Researcher: This site on a bacterial polymerase nucleotidyl transferase domain-containing protein mixes aromatic rings with charged side chains, largely on helices. How does an antibody cover the rings while satisfying the charges?

The target sequence is: MKRIVLHNDTSHQLTKTTLINFLQSNKEYFKYKYGVIRIGLFGSFAKNKYTSTSDIDLIIMMENEKKNIHNYLAFKKELEHILKRKVDIGFEHTIKKSVKDEILKDIIYV

The starting Fv is: VH: EVQLVESGGGLMRPGGSLKLSCAASGFTFSDYDMSWVRQTPEKRLEWVAYIQAILGLKYYADTEKGRFTISRDNAKNTLYLQLSSLKIEDTAMYYCVRGGEYDLFKLYWGQGTSVTVSS VL: DIKMTQSPSSMYASLGERVTFTCKASQDVYIAVSWFQQRPGKSPKTLIYRANFLDDGVPSRFSGSGSGQDYSLTISSLEYEDMGVYFCLQDLKFPYTFGGGTKLELK

This is the structural model for those sequences.
């Protein structure tokens, strides 16, 4: 049985650790609901250079049957609602090769 | 303020047809997934149909989905449910339900419209 | 289809009492559970979404918990306005399905 980290109220003390725990504990939910099968954290949170207003940067993979604009936007909006932060989401297969090496340097897959 | 006002219910005989409407206001209708949920005389709640905001994909909960058609007119901020080949067991209060903005986790319920099917 | 089972079908409680409603899913629903209150003659109103988040304007005496297949809704101190029927819903997998409801009556 997978343990889910439940956050009542806002994430007033959102940290790299609490963000990773949240994403990890909700992986199966994100898969069944939105078709998200892999989540990589990068950017300021992955580098431990975030502030109280930093955006959350994610790279994802979605299963083909659920990969559509509706599920993408629904996933993004749920994350932004729960985490009270802007969430920028890209897809693994659309990352340009020249940027990919920089992203992979600090990426944390959950 | 968010409002969902259902209409078009009534008393019908088995085999009849009826079109329900839901007039929406107070939010950007085209951004929200919309649903019909019904409550039977036994007070059970049943999800009837669901239509996505962006892709317009339609989902029907029962084995009789060929009898019901959900649709929306974003220009008129209106959700519809076409009921065909009505059966006595379709007797219920039909609620228009707004999902969240591109998500489904915060539901807003209308006041309902009553459909009674009797011989 | 995922079945949501609520029991008992009704309960009696006194003002100020702590009241707990339960809902069991036929499979893991991964916190995709909402709770609704329906007062007599009214449409349902959302209380809790995603197992434990309060909807806007819901009093803090309401709380939700659970994971896996087992979920609960608690009223910490019952008030007169809390009488009605309480439903759970899973929205993990379509068709989305409700529990049968639990009616709460004043003792």
């Amino acid at each position: 049985m997978k343990r889910i980290v439940l956050h009542n109220d806002t994430s007033h003390q959102l940290t790299k650790t609490t963000l990773i725990n949240f994403l990890q504990s909700n992986k199966e939910y994100f898969k069944y609901k939105y078709g998200v099968i892999r989540i990589g954290l990068f950017g300021s949170f992955a580098k431990n250079k975030y502030t109280s207003t930093s955006d959350i940067d994610l790279i994802i993979m979605m299963e083909n049957e659920k990969k559509n604009i509706h599920n993408y936007l629904a996933f993004k909006k749920e994350l932004e609602h729960i985490l009270k932060r802007k969430v920028d989401i890209g897809f693994e297969h659309t990352i340009k090769k020249s940027v990919k090496d920089e992203i992979l340097k600090d990426i944390i897959y959950v | 303020e968010v409002q969902l006002v259902e209409s078009g219910g009534g008393l019908m005989r088995p085999g009849g047809s009826l079109k329900l409407s839901c007039a929406a206001s107070g939010f950007t209708f085209s951004d929200y997934d919309m649903s019909w949920v019904r409550q039977t005389p036994e007070k059970r709640l049943e999800w009837v149909a669901y239509i996505q905001a962006i892709l317009g994909l339609k989902y029907y909960a029962d084995t009789e989905k060929g009898r019901f058609t959900i649709s929306r007119d974003n220009a008129k901020n209106t959700l519809y449910l076409q009921l065909s080949s009505l059966k006595i067991e379709d007797t219920a209060m039909y609620y228009c339900v707004r999902g969240g903005e591109y998500d489904l986790f915060k539901l807003y319920w209308g006041q309902g419209t009553s459909v009674t099917v009797s011989s | 289809d995922i079945k949501m089972t609520q029991s008992p079908s009704s309960m009696y409680a006194s003002l100020g009492e702590r009241v707990t409603f339960t809902c069991k899913a036929s499979q893991d629903v991964y916190i995709a559970v909402s709770w609704f209150q329906q007062r007599p003659g009214k449409s349902p109103k959302t209380l809790i979404y995603r197992a434990n988040f309060l909807d806007d304007g819901v009093p803090s005496r309401f709380s939700g918990s659970g994971s896996g297949q087992d979920y609960s809704l608690t009223i910490s101190s019952l008030e007169y306005e809390d009488m009605g029927v309480y439903f759970c819903l899973q929205d993990l997998k379509f068709p989305y399905t409700f529990g049968g409801g639990t009616k709460l009556e004043l003792k």

Modeller: All structures and binding effects here are computed rather than measured. H: and L: mark the heavy and light chains, each numbered sequentially, and unprefixed residues belong to the target.

Researcher: Take H:Asp33 to Tyr, L:Tyr49 to Gln and L:Leu54 to Thr. The first two old residues hydrogen-bond to His70 and His81 respectively, and the leucine grazes Asn8. Is predicted binding left intact?

Modeller: No, it is impaired, and no reliable pose emerges. Disturbing both histidine contacts may be costly, but the changes cannot be separated.

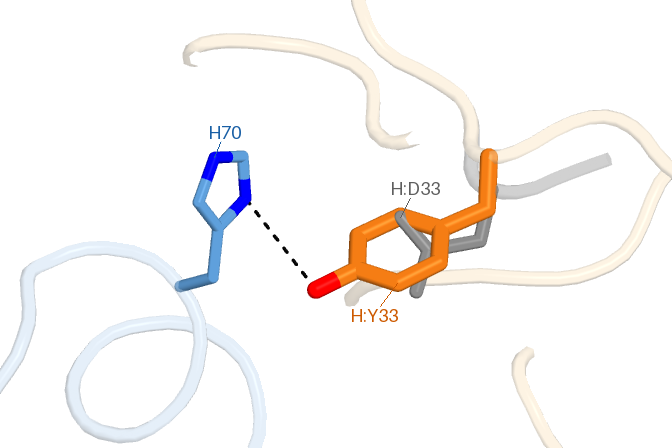
H:Asp33 to Tyr beside His70, with the old side chain gray, the new one orange and target residues blue. Only one of the repeated predictions is pictured each time, with dashes for its possible hydrogen bonds; only those that persist from model to model count as bonds in the text.

Researcher: H:Leu55, in CDR-H2, rests against Asn68, Ile69 and His70. Is H:Leu55 to Gly predicted to bind more strongly?

Modeller: No, it appears comparable, so the parent sequence stays. Glycine makes no lasting contact, while H:Tyr102 picks up Ala74. The leucine's packing seems dispensable.

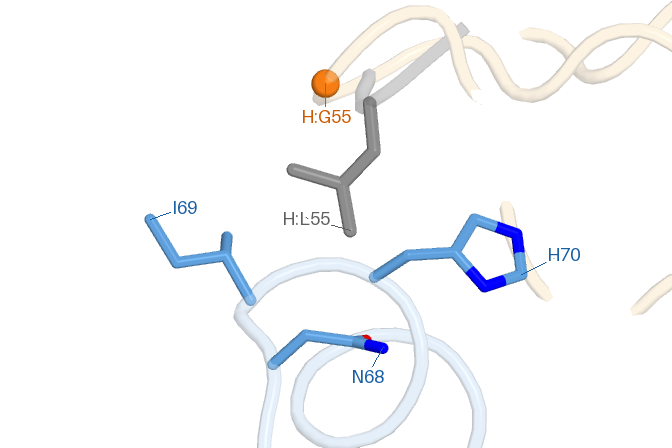
H:Leu55 to Gly near Asn68, Ile69 and His70.

Researcher: Consider H:Leu104 to Glu, L:Asn52 to Thr and L:Asp91 to Glu. The leucine brushes Lys33, the asparagine brushes Leu6 and His7, and the aspartate holds Lys33 by a salt bridge and a backbone hydrogen bond. Is affinity gained or lost?

Modeller: It is predicted to be lost, with the binder's placement uncertain. A longer acid might misalign the salt bridge, though either other change could be responsible.

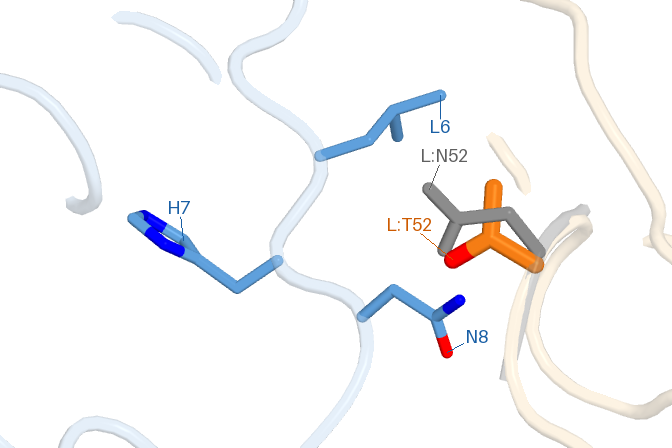
L:Asn52 to Thr, overlaid on the parent pose near Leu6, His7 and Asn8.

Researcher: H:Tyr50 just reaches His70, while L:Tyr30 in CDR-L1 lies against Glu28, Tyr29 and Tyr32. Does binding survive H:Tyr50 to Ser with L:Tyr30 to Trp?

Modeller: It weakens in the prediction, and the pose is unresolved. Tryptophan may be too bulky for that patch, but the serine confounds this.

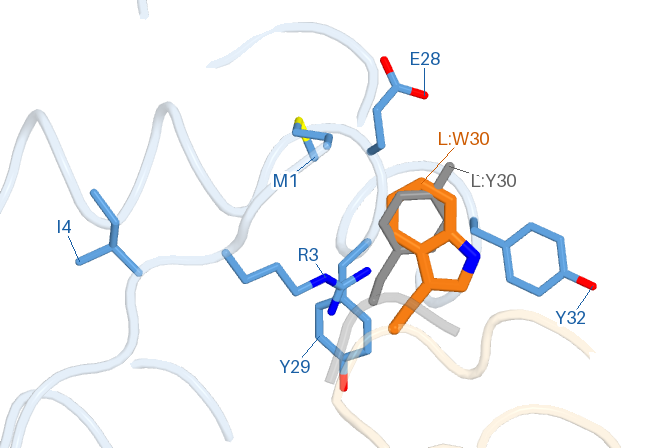
L:Tyr30 to Trp near Glu28, Tyr29 and Tyr32.

Researcher: H:Ile54 packs against Leu73. Should H:Ile54 to Phe bind more strongly?

Modeller: No, modelled binding is weaker, without a dependable pose. Both side chains are hydrophobic, so the ring's size or shape is the likelier problem.

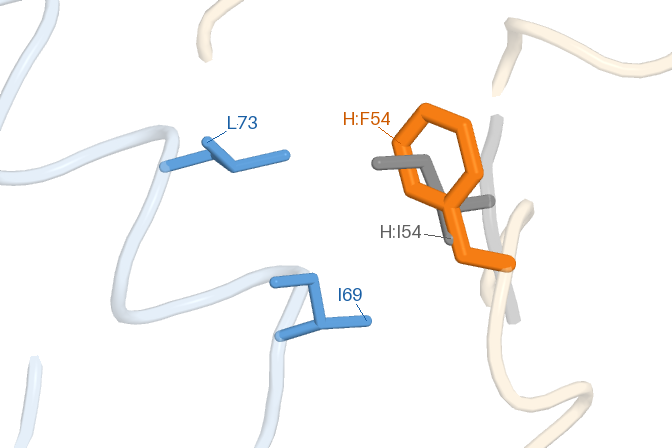
H:Ile54 to Phe beside Ile69 and Leu73.

Researcher: Explain what L:Tyr30 to Arg does to affinity, replacing the ring against Glu28, Tyr29 and Tyr32.

Modeller: It lowers predicted affinity and leaves the docking unclear. Arginine could in principle pair with Glu28, but this patch seems to prefer a tyrosine-sized ring.

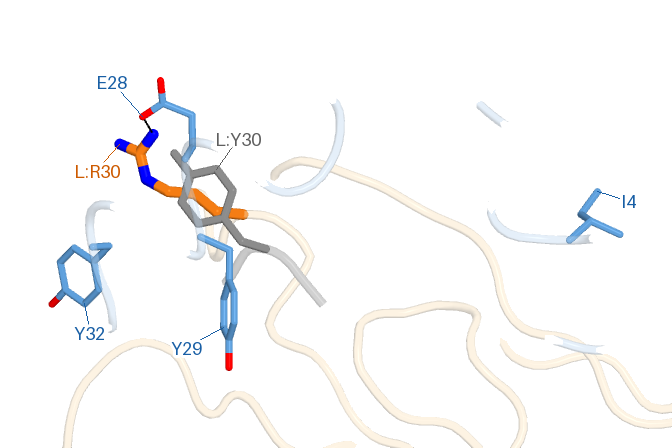
L:Tyr30 to Arg near Glu28, Tyr29 and Tyr32.

Researcher: Now L:Arg50 to Leu, L:Asp91 to Glu and L:Leu92 to Ile. The arginine, close to Lys33, hydrogen-bonds to Tyr29 and pairs with Glu78. The aspartate pairs with Lys33, and the leucine touches Tyr32. Does binding hold?

Modeller: No, it is predicted to suffer, and no convincing complex forms. Removing one salt bridge while altering another is a plausible cause.

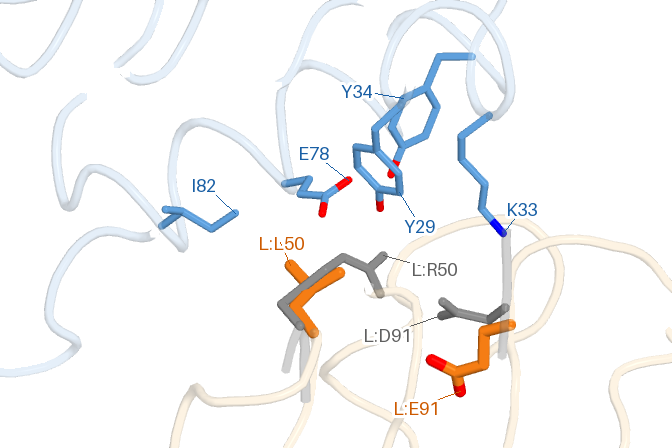
L:Arg50 to Leu and L:Asp91 to Glu around Tyr29, Lys33 and Glu78.

Researcher: H:Gln52 packs and hydrogen-bonds with His70. Is H:Gln52 to Asp expected to bind more tightly?

Modeller: No, more weakly, with no trustworthy pose. Aspartate is shorter, charged and lacks the amide donor, any of which could spoil that contact.

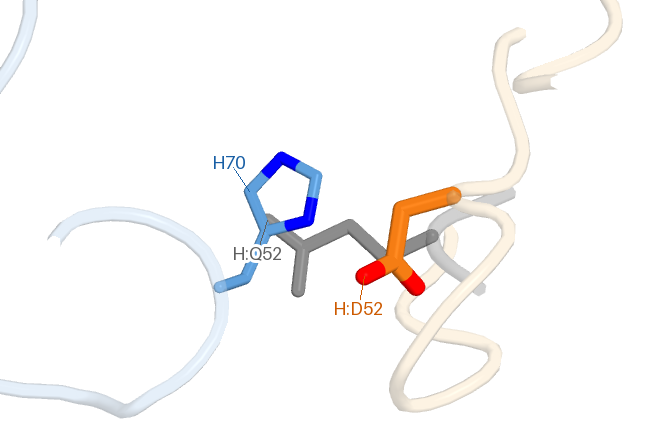
H:Gln52 to Asp beside His70.

Researcher: L:Asn52 only skims Leu6 and His7. Does L:Asn52 to Ser gain or lose affinity?

Modeller: It loses predicted affinity, and the pose becomes doubtful. Such faint contacts do not explain the result.

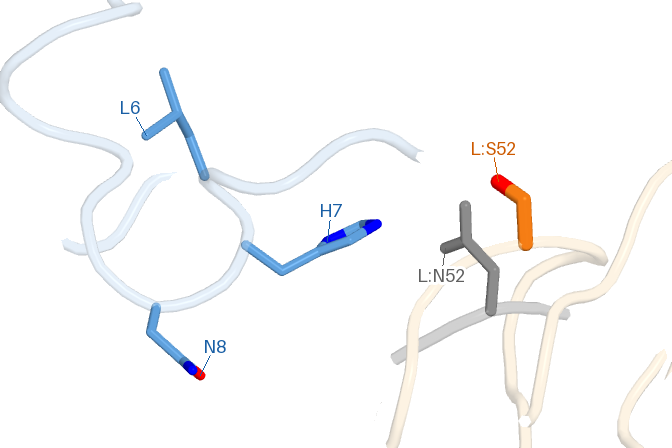
L:Asn52 to Ser near Leu6, His7 and Asn8.

Researcher: H:Asp33 to Ser, L:Arg50 to Asn and L:Leu54 to Val replace partners of His70, of Tyr29 and Glu78, and marginally of Asn8. Is binding preserved?

Modeller: No, computed binding drops and no arrangement is credible. Asparagine cannot keep the Glu78 salt bridge, a possible but unisolated cause. The parent sequence is still the starting one.

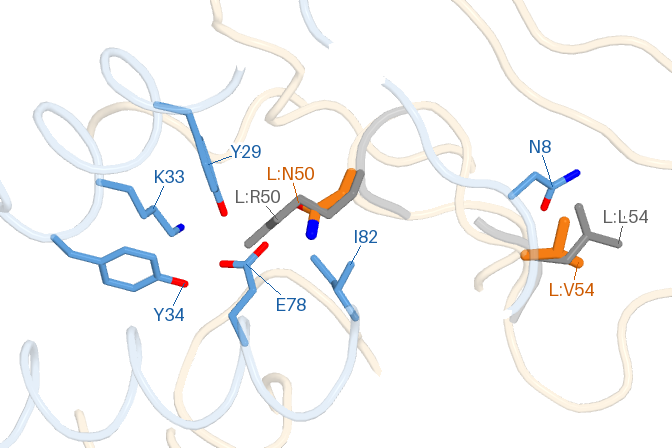
L:Arg50 to Asn and L:Leu54 to Val, overlaid on the parent pose near Asn8, Tyr29 and Glu78.

Researcher: L:Ile31, in CDR-L1, packs against Ile4 and Leu6. Is L:Ile31 to Thr predicted to bind more strongly?

Modeller: Yes, far more strongly, and it becomes the parent sequence. The pose shifts and threonine meets Arg3. L:Arg50 gains a backbone hydrogen bond with Arg3 despite their like charges, and H:Tyr102 reaches Ala74. Hydrogen bonds from H:Gln52 to His70 and L:Arg50 to Tyr29 disappear, as does L:Phe53's contact with His7. A smaller, polar residue may let the whole Fv settle better.

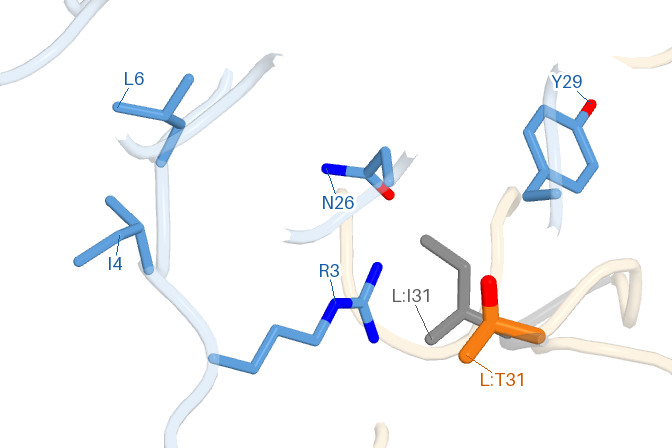
L:Ile31 to Thr near Arg3, Ile4 and Leu6.

Researcher: L:Leu92, in CDR-L3, now touches Tyr32 and Lys33. How does L:Leu92 to Ile alone affect affinity?

Modeller: Predicted affinity is conserved, and the parent sequence keeps leucine. Isoleucine retains both contacts and adds Tyr29, suggesting either hydrophobic shape fits.

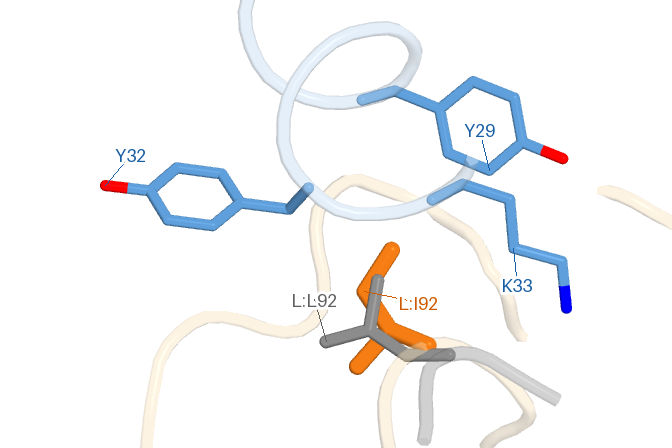
L:Leu92 to Ile against Tyr29, Tyr32 and Lys33.

Researcher: H:Leu55 still covers Asn68, Ile69 and His70, while H:Asp103 in CDR-H3 has no stable contact. Do H:Leu55 to Thr and H:Asp103 to Ser leave binding intact?

Modeller: Yes, they improve predicted binding, and both join the parent sequence. Threonine grazes Ile69 and His70, and serine grazes Tyr34 and Ala74. H:Gln52 regains its His70 hydrogen bond, while H:Tyr102 leaves Ala74. Less bulk or one fewer unpaired charge could help, but neither change can take sole credit.

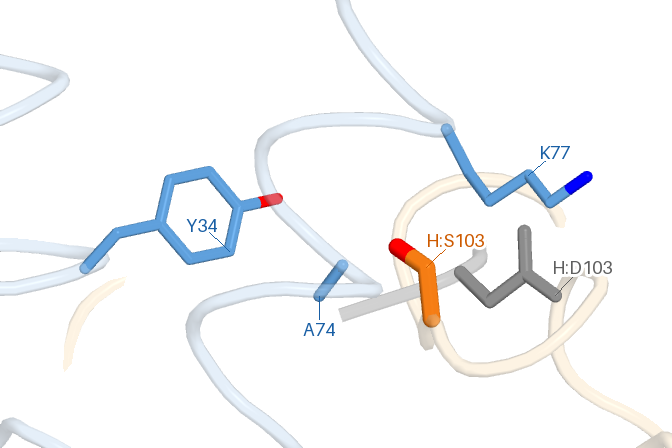
H:Asp103 to Ser near Tyr34, Ala74 and Lys77.

Researcher: Take H:Thr55 to Leu, L:Thr31 to Ile and L:Tyr96 to Trp. The old residues respectively graze Ile69 and His70, pack against Arg3, and brush Lys33. Is predicted binding stronger?

Modeller: No, it is far weaker, so the parent sequence stands. Leucine recovers its earlier contacts and isoleucine touches Arg3 and Tyr29, but tryptophan finds no steady partner and H:Gln52 loses its His70 hydrogen bond. Undoing the helpful L:Thr31 probably contributes, and extra packing does not compensate.

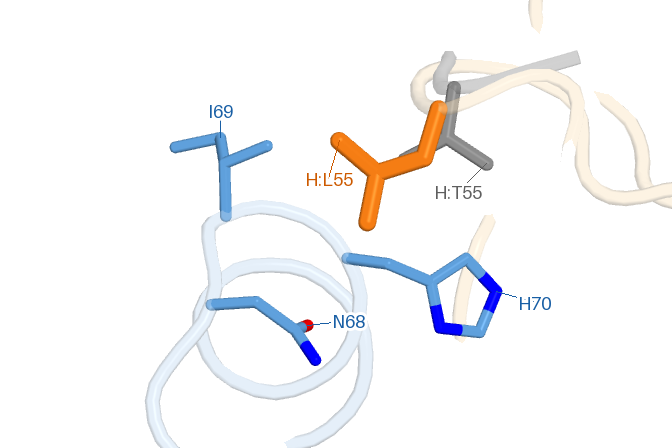
H:Thr55 to Leu near Asn68, Ile69 and His70.

Researcher: In this parent sequence, H:Asp33 only brushes His70, H:Tyr50 hydrogen-bonds to it, and H:Gly100 has no steady contact. Do H:Asp33 to Thr, H:Tyr50 to His and H:Gly100 to Val gain or lose affinity?

Modeller: They gain predicted affinity, and all three are carried forward. Threonine still brushes His70, histidine has no lasting partner, and valine packs against His81. H:Glu101 now hydrogen-bonds to His81 and H:Ser103 to Tyr34, while H:Tyr102 returns to Ala74. H:Ile54 leaves Ile69 and Leu73, and L:Tyr49 loses its His81 hydrogen bond. A better-seated CDR-H3 may outweigh those losses, though the changes remain entangled.

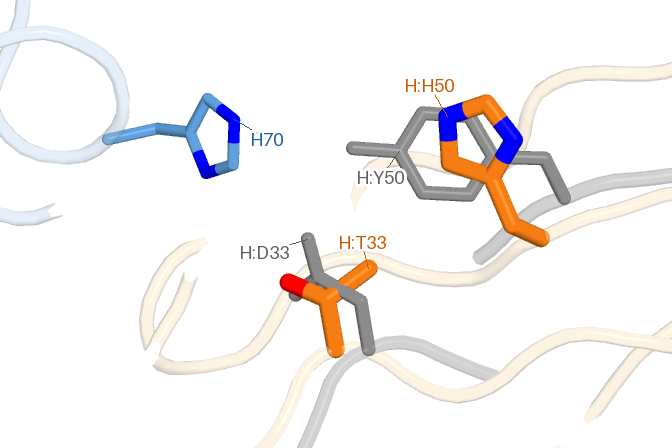
H:Asp33 to Thr and H:Tyr50 to His beside His70.

Researcher: H:Phe105 lies against Glu78. Does H:Phe105 to Tyr leave binding intact?

Modeller: No, it impairs predicted binding and is not kept. Tyrosine still packs against Glu78, so the contacts offer no explanation, although burying a hydroxyl could be costly.

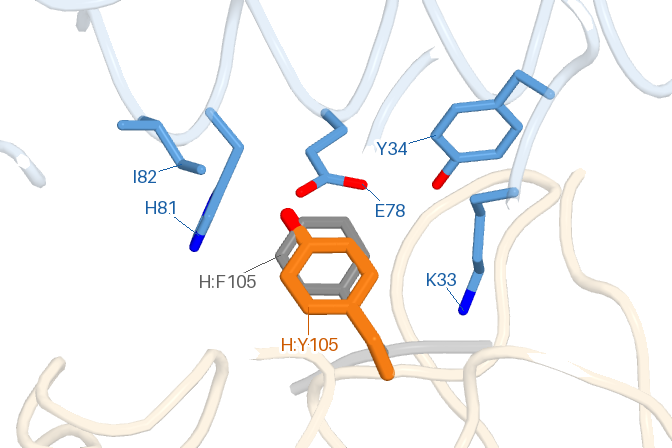
H:Phe105 to Tyr near Lys33, Tyr34, Glu78 and His81.

Researcher: Which design comes out best overall?

Modeller: The one carrying H:Thr33, H:His50, H:Thr55, H:Val100, H:Ser103 and L:Thr31. It is predicted to bind far better than the start, with a confidently modelled interface.

Its sequence is: VH: EVQLVESGGGLMRPGGSLKLSCAASGFTFSDYTMSWVRQTPEKRLEWVAHIQAITGLKYYADTEKGRFTISRDNAKNTLYLQLSSLKIEDTAMYYCVRGVEYSLFKLYWGQGTSVTVSS VL: DIKMTQSPSSMYASLGERVTFTCKASQDVYTAVSWFQQRPGKSPKTLIYRANFLDDGVPSRFSGSGSGQDYSLTISSLEYEDMGVYFCLQDLKFPYTFGGGTKLELK

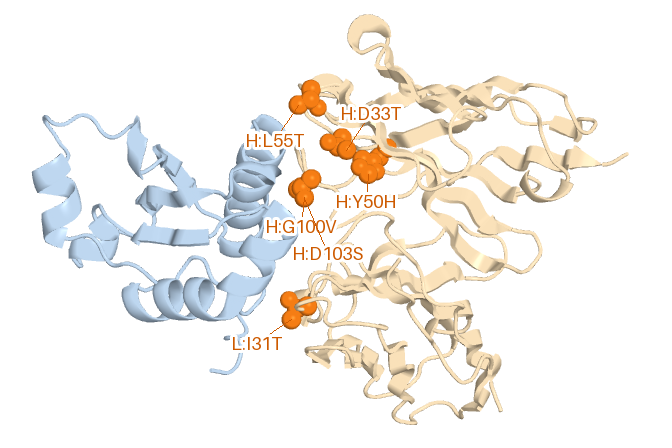
The final complex, with the target pale blue, the binder pale orange and side chains that differ from the start as orange spheres.

Researcher: What does this target want from a binder?

Modeller: The predictions favor L:Tyr30 and an aliphatic residue at L:92 against Tyr29 and Tyr32, with complementary charges alongside: L:Asp91 for Lys33 and L:Arg50 for Glu78. Those salt bridges persist, although neither position is varied alone.

On the heavy chain, they favor the H:Gln52 amide at His70 and a closely fitted CDR-H3. There, H:Val100 and H:Glu101 meet His81, H:Tyr102 covers Leu73, Ala74 and Lys77, H:Ser103 hydrogen-bonds to Tyr34, and H:Phe105 rests on Glu78.

The clearest single preference is for small, polar threonine over isoleucine at L:31, while H:55 needs little bulk. The predictions argue against phenylalanine at H:54, arginine at L:30, aspartate at H:52, serine at L:52 and tyrosine at H:105.